Side-chain substitutions in a nanobody against a barstar family protein

The target is a barstar family protein from Paenibacillus.

Target sequence, possibly one domain of the protein: MTRIHSASNHFVRLDKRGEVYTLDGEYISDFTTFFIALGEAINGPGGYYGFSLDSISDCLCGGFGTVGPFTIHWKNAHYFLERFEEEWDQEERCYGFSPQQYFMDLLTILVSGGVTVNFFSNKIAKQEGDFEMDIN

Starting nanobody, numbered sequentially rather than by an antibody scheme: EVQLVESGGGLVQPGGSLTLSCAASGSTFIPFLMAWYRQAPGKKRELVAGITIVGSTNYADSVKGRFTISRDNAKNSVYLQMNSLRAEDTAVYYCAVNLDVRGDNEHWGQGTLVTVSS

Predicted complex (target, then binder):
Amino acid sequence: MTRIHSASNHFVRLDKRGEVYTLDGEYISDFTTFFIALGEAINGPGGYYGFSLDSISDCLCGGFGTVGPFTIHWKNAHYFLERFEEEWDQEERCYGFSPQQYFMDLLTILVSGGVTVNFFSNKIAKQEGDFEMDIN
Amino acid sequence: EVQLVESGGGLVQPGGSLTLSCAASGSTFIPFLMAWYRQAPGKKRELVAGITIVGSTNYADSVKGRFTISRDNAKNSVYLQMNSLRAEDTAVYYCAVNLDVRGDNEHWGQGTLVTVSS
């Protein structure tokens, strides 16, 4: 299918702009799974778009498939967000920051790169359906 | 669209307590920021307290130690516990939200009156 073309695939891919990437939050419960989901949404199965604050900063400068402005639609974000209420303890502060501060730093990097992040939860939408989840 | 409904305002004596509540409805969007503002007669509207989607809080100096903001993301609700109330806390209190992390897409409630008097 593409095996013959992989040896000639040395073209620098032009970065996309203005994209919307949807993350399935059922599979996102910590920072590692967030980066895996983001890389996959942007660059396909096994795709890469950072693994740390420094590396995602580098990706936002270009050369990794997309640059800002773009939008992340984070569905079922409650799986990730609830962990801040239940798993935060003094041992998670070994990085010198709380998990909340690390996440706010990540969001700051994304916003600085022109990224909008929208959070959704199907716990709220059980009775209302997806049509009402438009971010208008 | 997102609709904000405030409740809990009323008349209270100095030193008393009130809890304000605000529920956001009409979407499954989890607001990035939820906040309480207040406006006293003849004064500009001022921020009282804010809380982010991860629970980080910010307070006006005039209410620190007396007011506590909290939120319940499963109910898309924000609360303001007001203790040790003073006459200068008399104002219309407004609930506000910013839906996204860039601070855009702002919505406001109708306001609820808090009167602190003897």

None of these binders has been made or tested, and both their structures and their binding effects are predictions.

1. The F32L mutant has a lower predicted affinity than the starting design, which is the initial baseline. In the binder's CDR1, F32 rests against the target's helical residues M104 and L107, whereas leucine leaves both and meets target F119. Hydrophobic character alone appears insufficient, perhaps because leucine lacks the reach and flat face of the ring. F32 is retained.

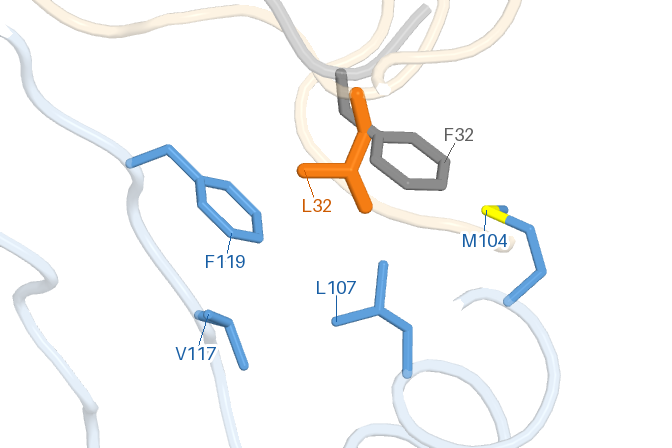
F32L, with the old side chain in gray, the new one in orange and target residues M104, L107, V117 and F119 in blue. In every panel, a dashed line is a polar contact in that particular model; the description keeps to bonds found in a majority of the models.

2. S27L makes predicted binding weaker. The CDR1 serine only grazes target I124, and leucine finds no stable partner. The binder also moves, so that its T28 loses a backbone hydrogen bond to target S121 and its I30 separates from target F120 and S121. The cost probably lies in these disturbed neighbours, and the baseline stands.

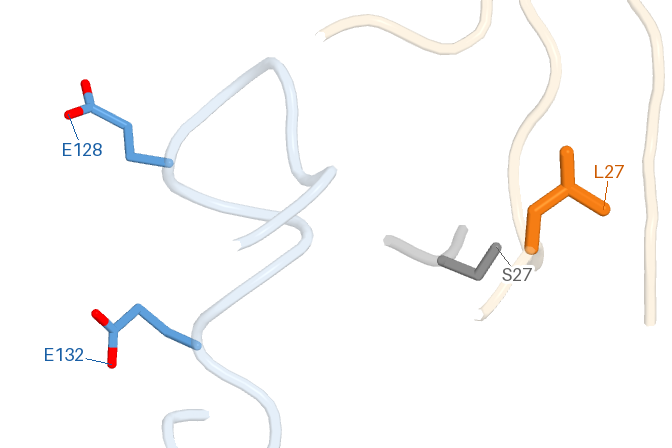
S27L, shown with target residues E128 and E132.

3. For F32K, the model reports severely impaired binding. The mutant cannot be placed on the target with confidence, so its contacts are unknown. A reasonable inference is that a charged lysine is poorly suited to the nonpolar surface of target M104 and L107 that phenylalanine covers. The substitution is discarded.

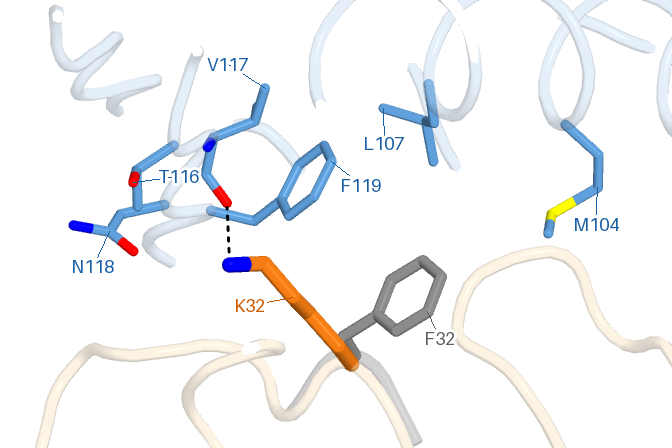
F32K, shown with target residues including M104, L107 and F119.

4. Once T28D is in the sequence, affinity is expected to be higher. This CDR1 position keeps its backbone hydrogen bond with target S121 and, in an adjusted pose, now also lies against target F120. The short aspartate may help the loop settle where the target's strand ends, although the contacts reveal no role for its charge. The T28D mutant becomes the baseline.

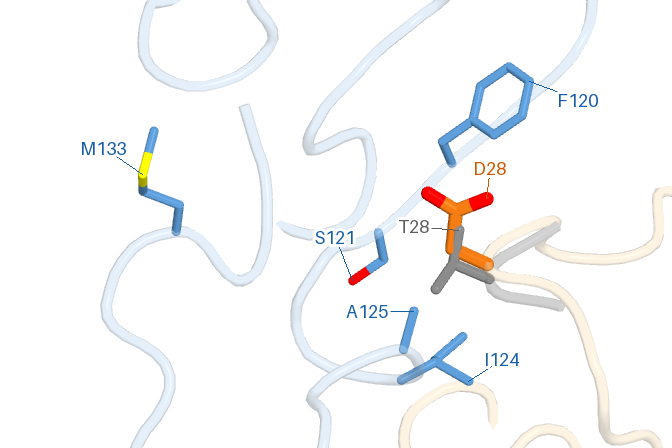
T28D, with target residues F120, S121, I124, A125 and M133.

5. I read the prediction for R102N as roughly neutral for binding. In the baseline, this CDR3 arginine touches target V111 and T116 and donates a hydrogen bond to the V111 backbone. Asparagine retains only the packing against V111, and as the binder moves, its I30 leaves target L81. The contacts do not explain why these losses cost so little. R102 stays.

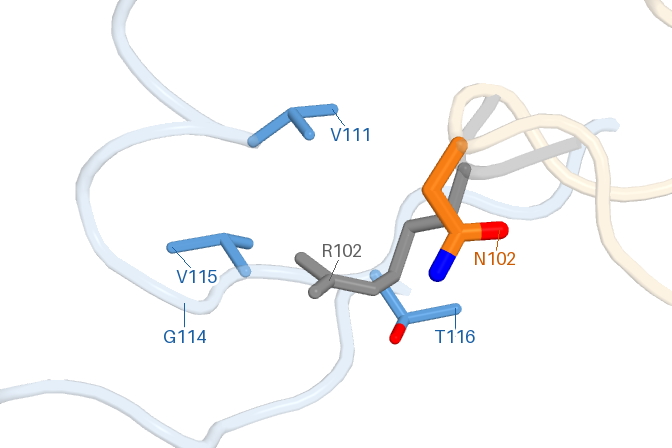
R102N, with target residues V111, G114, V115 and T116.

6. The V54W mutant appears, in the model, to have less affinity than the baseline. Tryptophan in CDR2 meets the same helical target residues as valine: F84, Q100, F103 and M104. Its bulk, however, seems to displace the binder. Although binder V101 gains target M104, binder I30, N76 and D100 lose target L81, I124 and T116, respectively. Valine is kept.

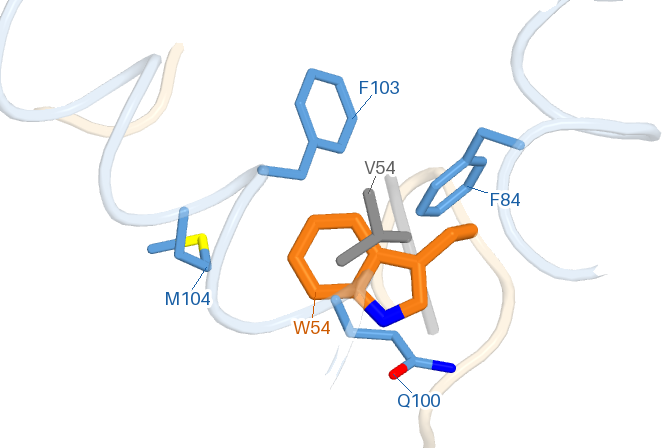
V54W and target residues F84, Q100, F103 and M104.

7. T52I makes computed binding much weaker. The CDR2 threonine scarcely reaches target M104, while isoleucine packs against it, a chemically sensible pairing. Yet the pose changes and binder V101 loses target F119. The extra nonpolar bulk may tilt the binder away from a better fit, though the contacts hardly account for so large a penalty. The baseline is unchanged.

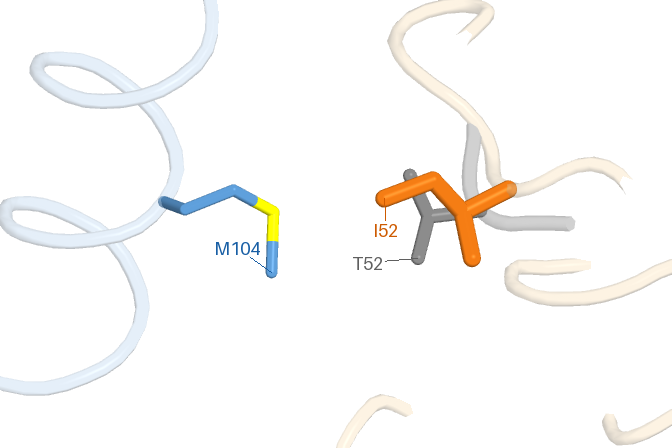
T52I and target residue M104.

8. The model's result for D100Y is greatly impaired binding. The CDR3 aspartate sits against T116 on a target strand, whereas tyrosine merely brushes target N118. As the binder repositions, its V101 loses target V117 and F119, and its R102 loses target T116. The large ring plausibly pries CDR3 off the strand, and D100 is retained.

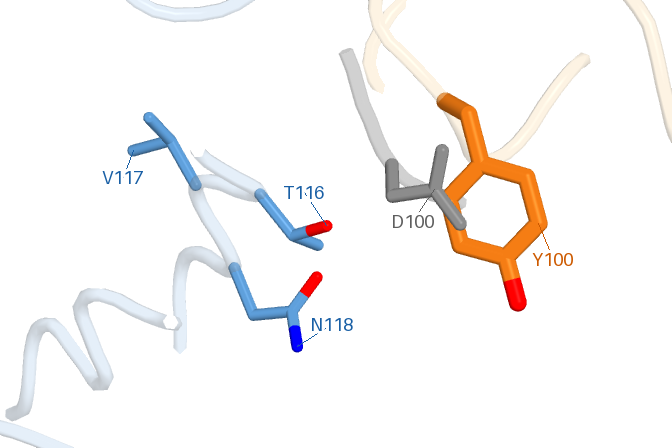
D100Y, shown with target residues T116, V117 and N118.

9. With V101T in place, predicted affinity rises. The CDR3 valine contacts target L107, V111, V117 and F119. In a shifted pose, threonine keeps all but V111, pairs its backbone with that of target V117, and makes a further hydrogen bond to the V117 backbone. Threonine has nearly the shape of valine, so it can probably preserve the packing while offering a hydroxyl to the strand. The baseline is now T28D+V101T.

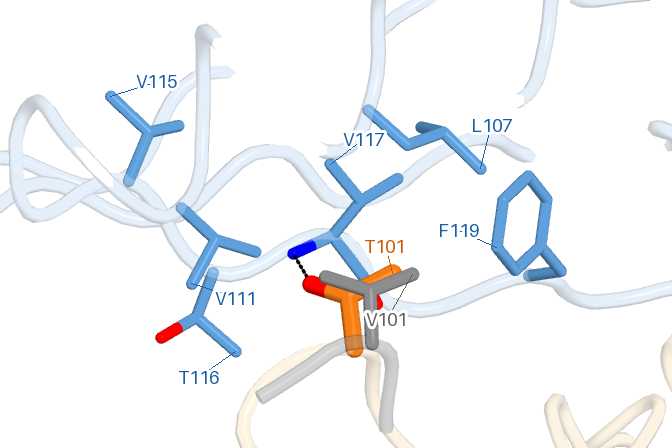
V101T, with target residues including L107, V111, V117 and F119.

10. I take D28N to be of little consequence for predicted binding. Asparagine maintains the backbone hydrogen bond to target S121 but gives up the contact with target F120. Since the two side chains are similar in size, this suggests that neither the negative charge nor that contact is essential when the residue is short and polar. D28 remains in the baseline.

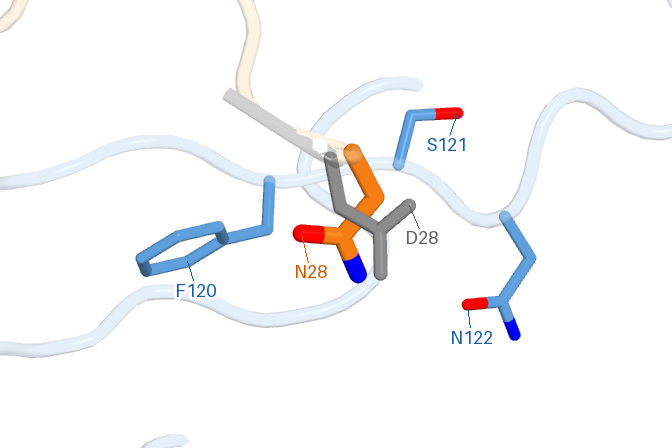
D28N, with the old binder laid onto the new pose, and target residues F120, S121 and N122.

11. Compared with the baseline, the T101Q mutant shows a far lower computed affinity. Glutamine touches target L107 and V111 but loses V117 and F119, along with the hydrogen bonding to the V117 backbone. Binder R102 meanwhile exchanges its packing against target T116 for a hydrogen bond. Glutamine is polar but presumably too long to hold the loop close to the strand, so T101 is kept.

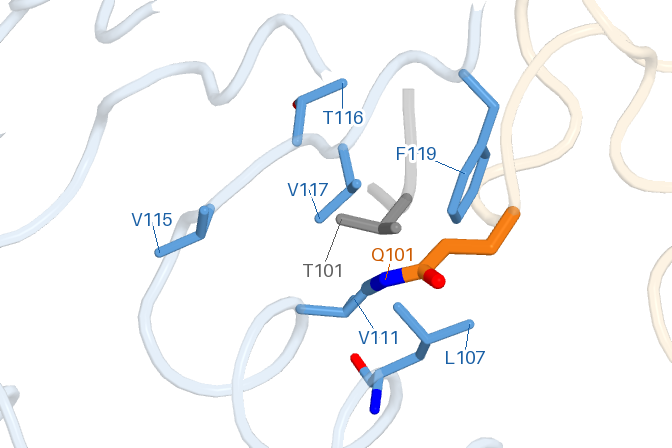
T101Q, shown with target residues including L107, V111, T116, V117 and F119.

12. D100E weakens predicted binding sharply. Glutamate preserves the charge and the contact with target T116 and also reaches target N118, while binder R102 gains target V111. These additions leave the decline unexplained. Side-chain length may be critical here, since charge alone does not reproduce the behaviour of aspartate. The substitution is not carried forward.

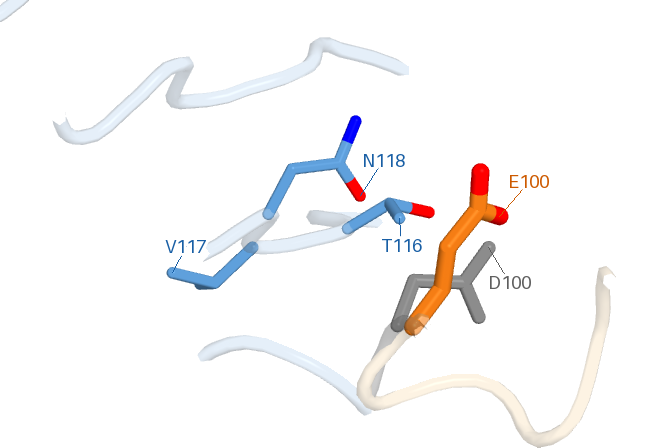
D100E and target residues T116, V117 and N118.

13. Modelling of D100P gives heavily impaired binding. No reliable arrangement of the complex emerges, so the fate of the contact with target T116 cannot be read. Proline restricts the backbone and lacks an amide hydrogen, which could distort CDR3 immediately before binder T101. The baseline keeps its aspartate.

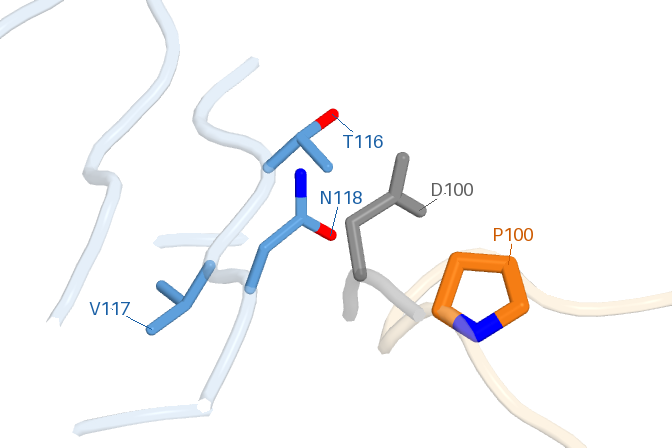
D100P, with target residues T116, V117 and N118.

14. Once F32W is introduced, expected affinity is much lower. Tryptophan lies against target M104 and L107 just as phenylalanine does, so the contacts offer no explanation. Taken with the leucine and lysine mutants, the result suggests a site that selects for the particular size and shape of a phenyl ring. F32 again stays.

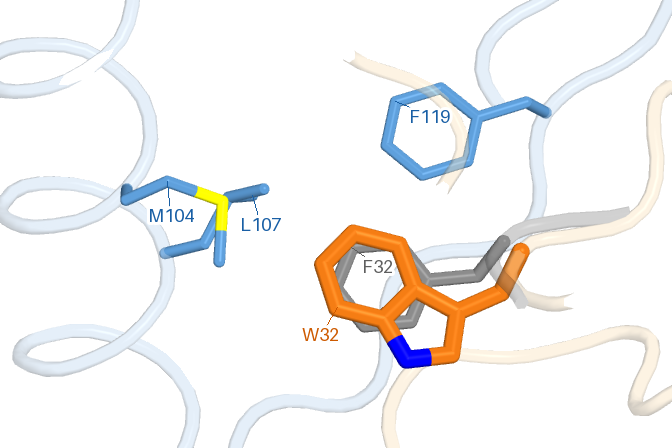
F32W, shown with target residues M104, L107 and F119.

15. As I read the prediction, D28Y is a loss for binding. The backbone hydrogen bond to target S121 survives, but the side chain trades target F120 for M133, near the end of the target chain. Because asparagine also loses F120 without evident cost, the bulk or greater hydrophobicity of tyrosine is the likelier cause. The mutant is set aside.

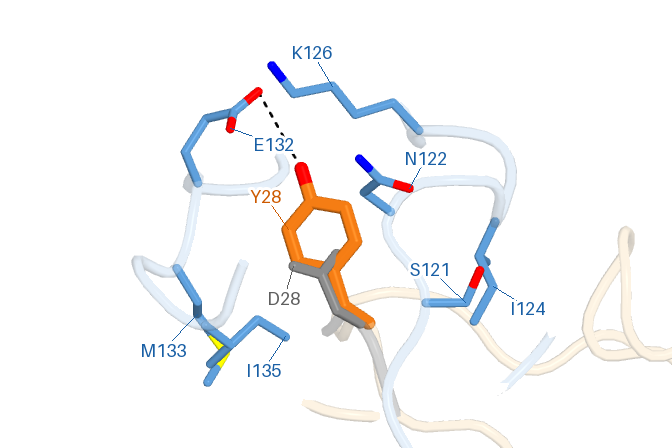
D28Y, with target residues including S121, I124 and M133.

16. The modelled affinity of the F29L mutant seems about the same as that of the baseline. Leucine in CDR1 covers the same target strand residues, N118 and F120, although neighbouring binder I30 loses its packing against target F119 and F120. An aliphatic side chain can apparently replace the ring here. Without a clear gain, F29 is retained.

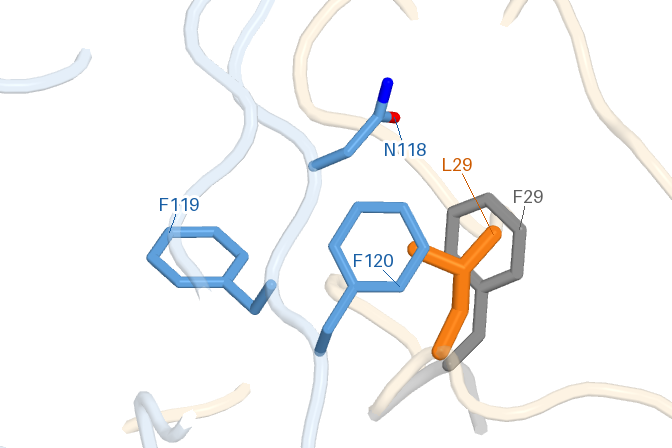
F29L and target residues N118, F119 and F120.

17. D28I makes binding weaker in the prediction. Isoleucine preserves both the contact with target F120 and the backbone hydrogen bond to S121, and adds target A125 and M133. The broader packing does not explain the decline, but together with tyrosine it suggests that this position prefers a small polar residue. The baseline holds.

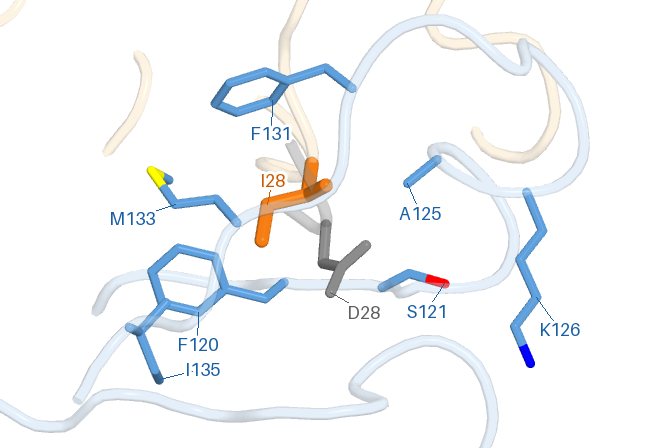
D28I, shown with target residues including F120, S121, A125 and M133.

18. For R102Y, the model returns strongly impaired binding. Both side chains rest against target T116, so the cause is not evident from the contacts. Asparagine is tolerated on an earlier baseline, which argues against a strict need for positive charge, and the rigid aromatic ring may instead fit this part of CDR3 poorly. R102 is kept.

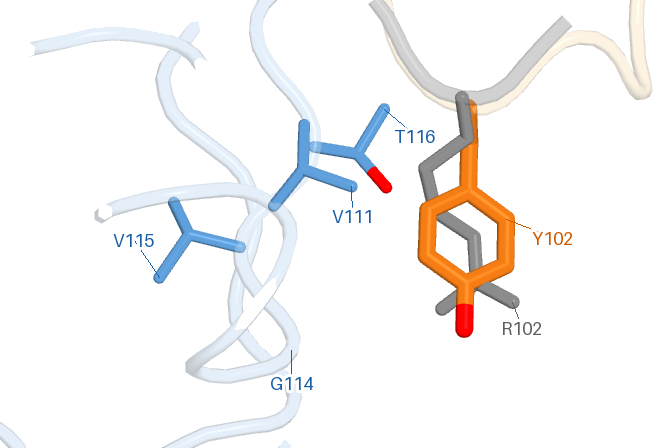
R102Y, with target residues V111, G114, V115 and T116.

The best design overall is T28D+V101T, which has a confidently modelled interface and is predicted to bind far better than the starting nanobody.

Final sequence: EVQLVESGGGLVQPGGSLTLSCAASGSDFIPFLMAWYRQAPGKKRELVAGITIVGSTNYADSVKGRFTISRDNAKNSVYLQMNSLRAEDTAVYYCAVNLDTRGDNEHWGQGTLVTVSS

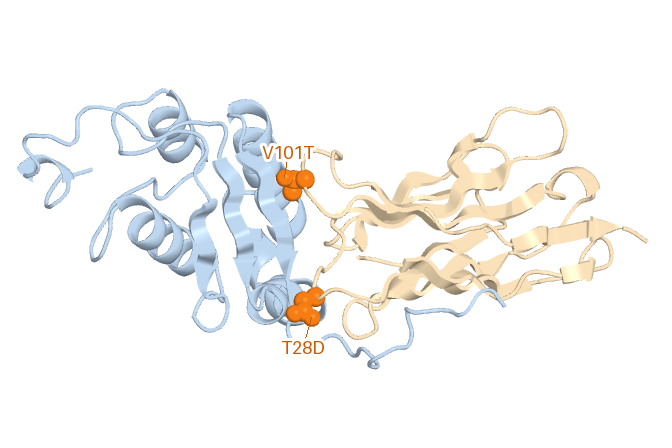
The whole final complex, with the target in pale blue, the binder in pale orange and the side chains changed by T28D+V101T as orange spheres.

The predictions favour a binder that hydrogen-bonds to the target backbone along the stretch from V117 to S121. Binder T101 pairs with target V117, binder I30 with target F119, and binder D28 with target S121. Position 101 does best with threonine, which combines compact packing with a hydroxyl, while position 28 favours aspartate or asparagine. Alongside them, binder D100 meets target T116 and accepts none of the replacements tried. Binder position 29 takes phenylalanine or leucine, and position 102 takes arginine or, at least before V101T, asparagine.

Against the target's helices, the predictions favour nonpolar side chains of closely matched size. Binder F32 covers target M104 and L107, and the small binder V54 fits against target F84, Q100, F103 and M104. Binder I30 and I53 both contact target L81 and F119, and framework N76 touches target I124, but these positions are not varied, so their preferences remain unknown.

The predictions disfavour added bulk at binder positions 27, 52 and 54, large hydrophobic residues at 28, departures from F32 or D100, a long side chain at 101 and an aromatic ring at 102. Several mutants reach additional target residues and still lose predicted affinity, so a close fit that preserves the backbone pairing appears to be a better guide than added contact alone.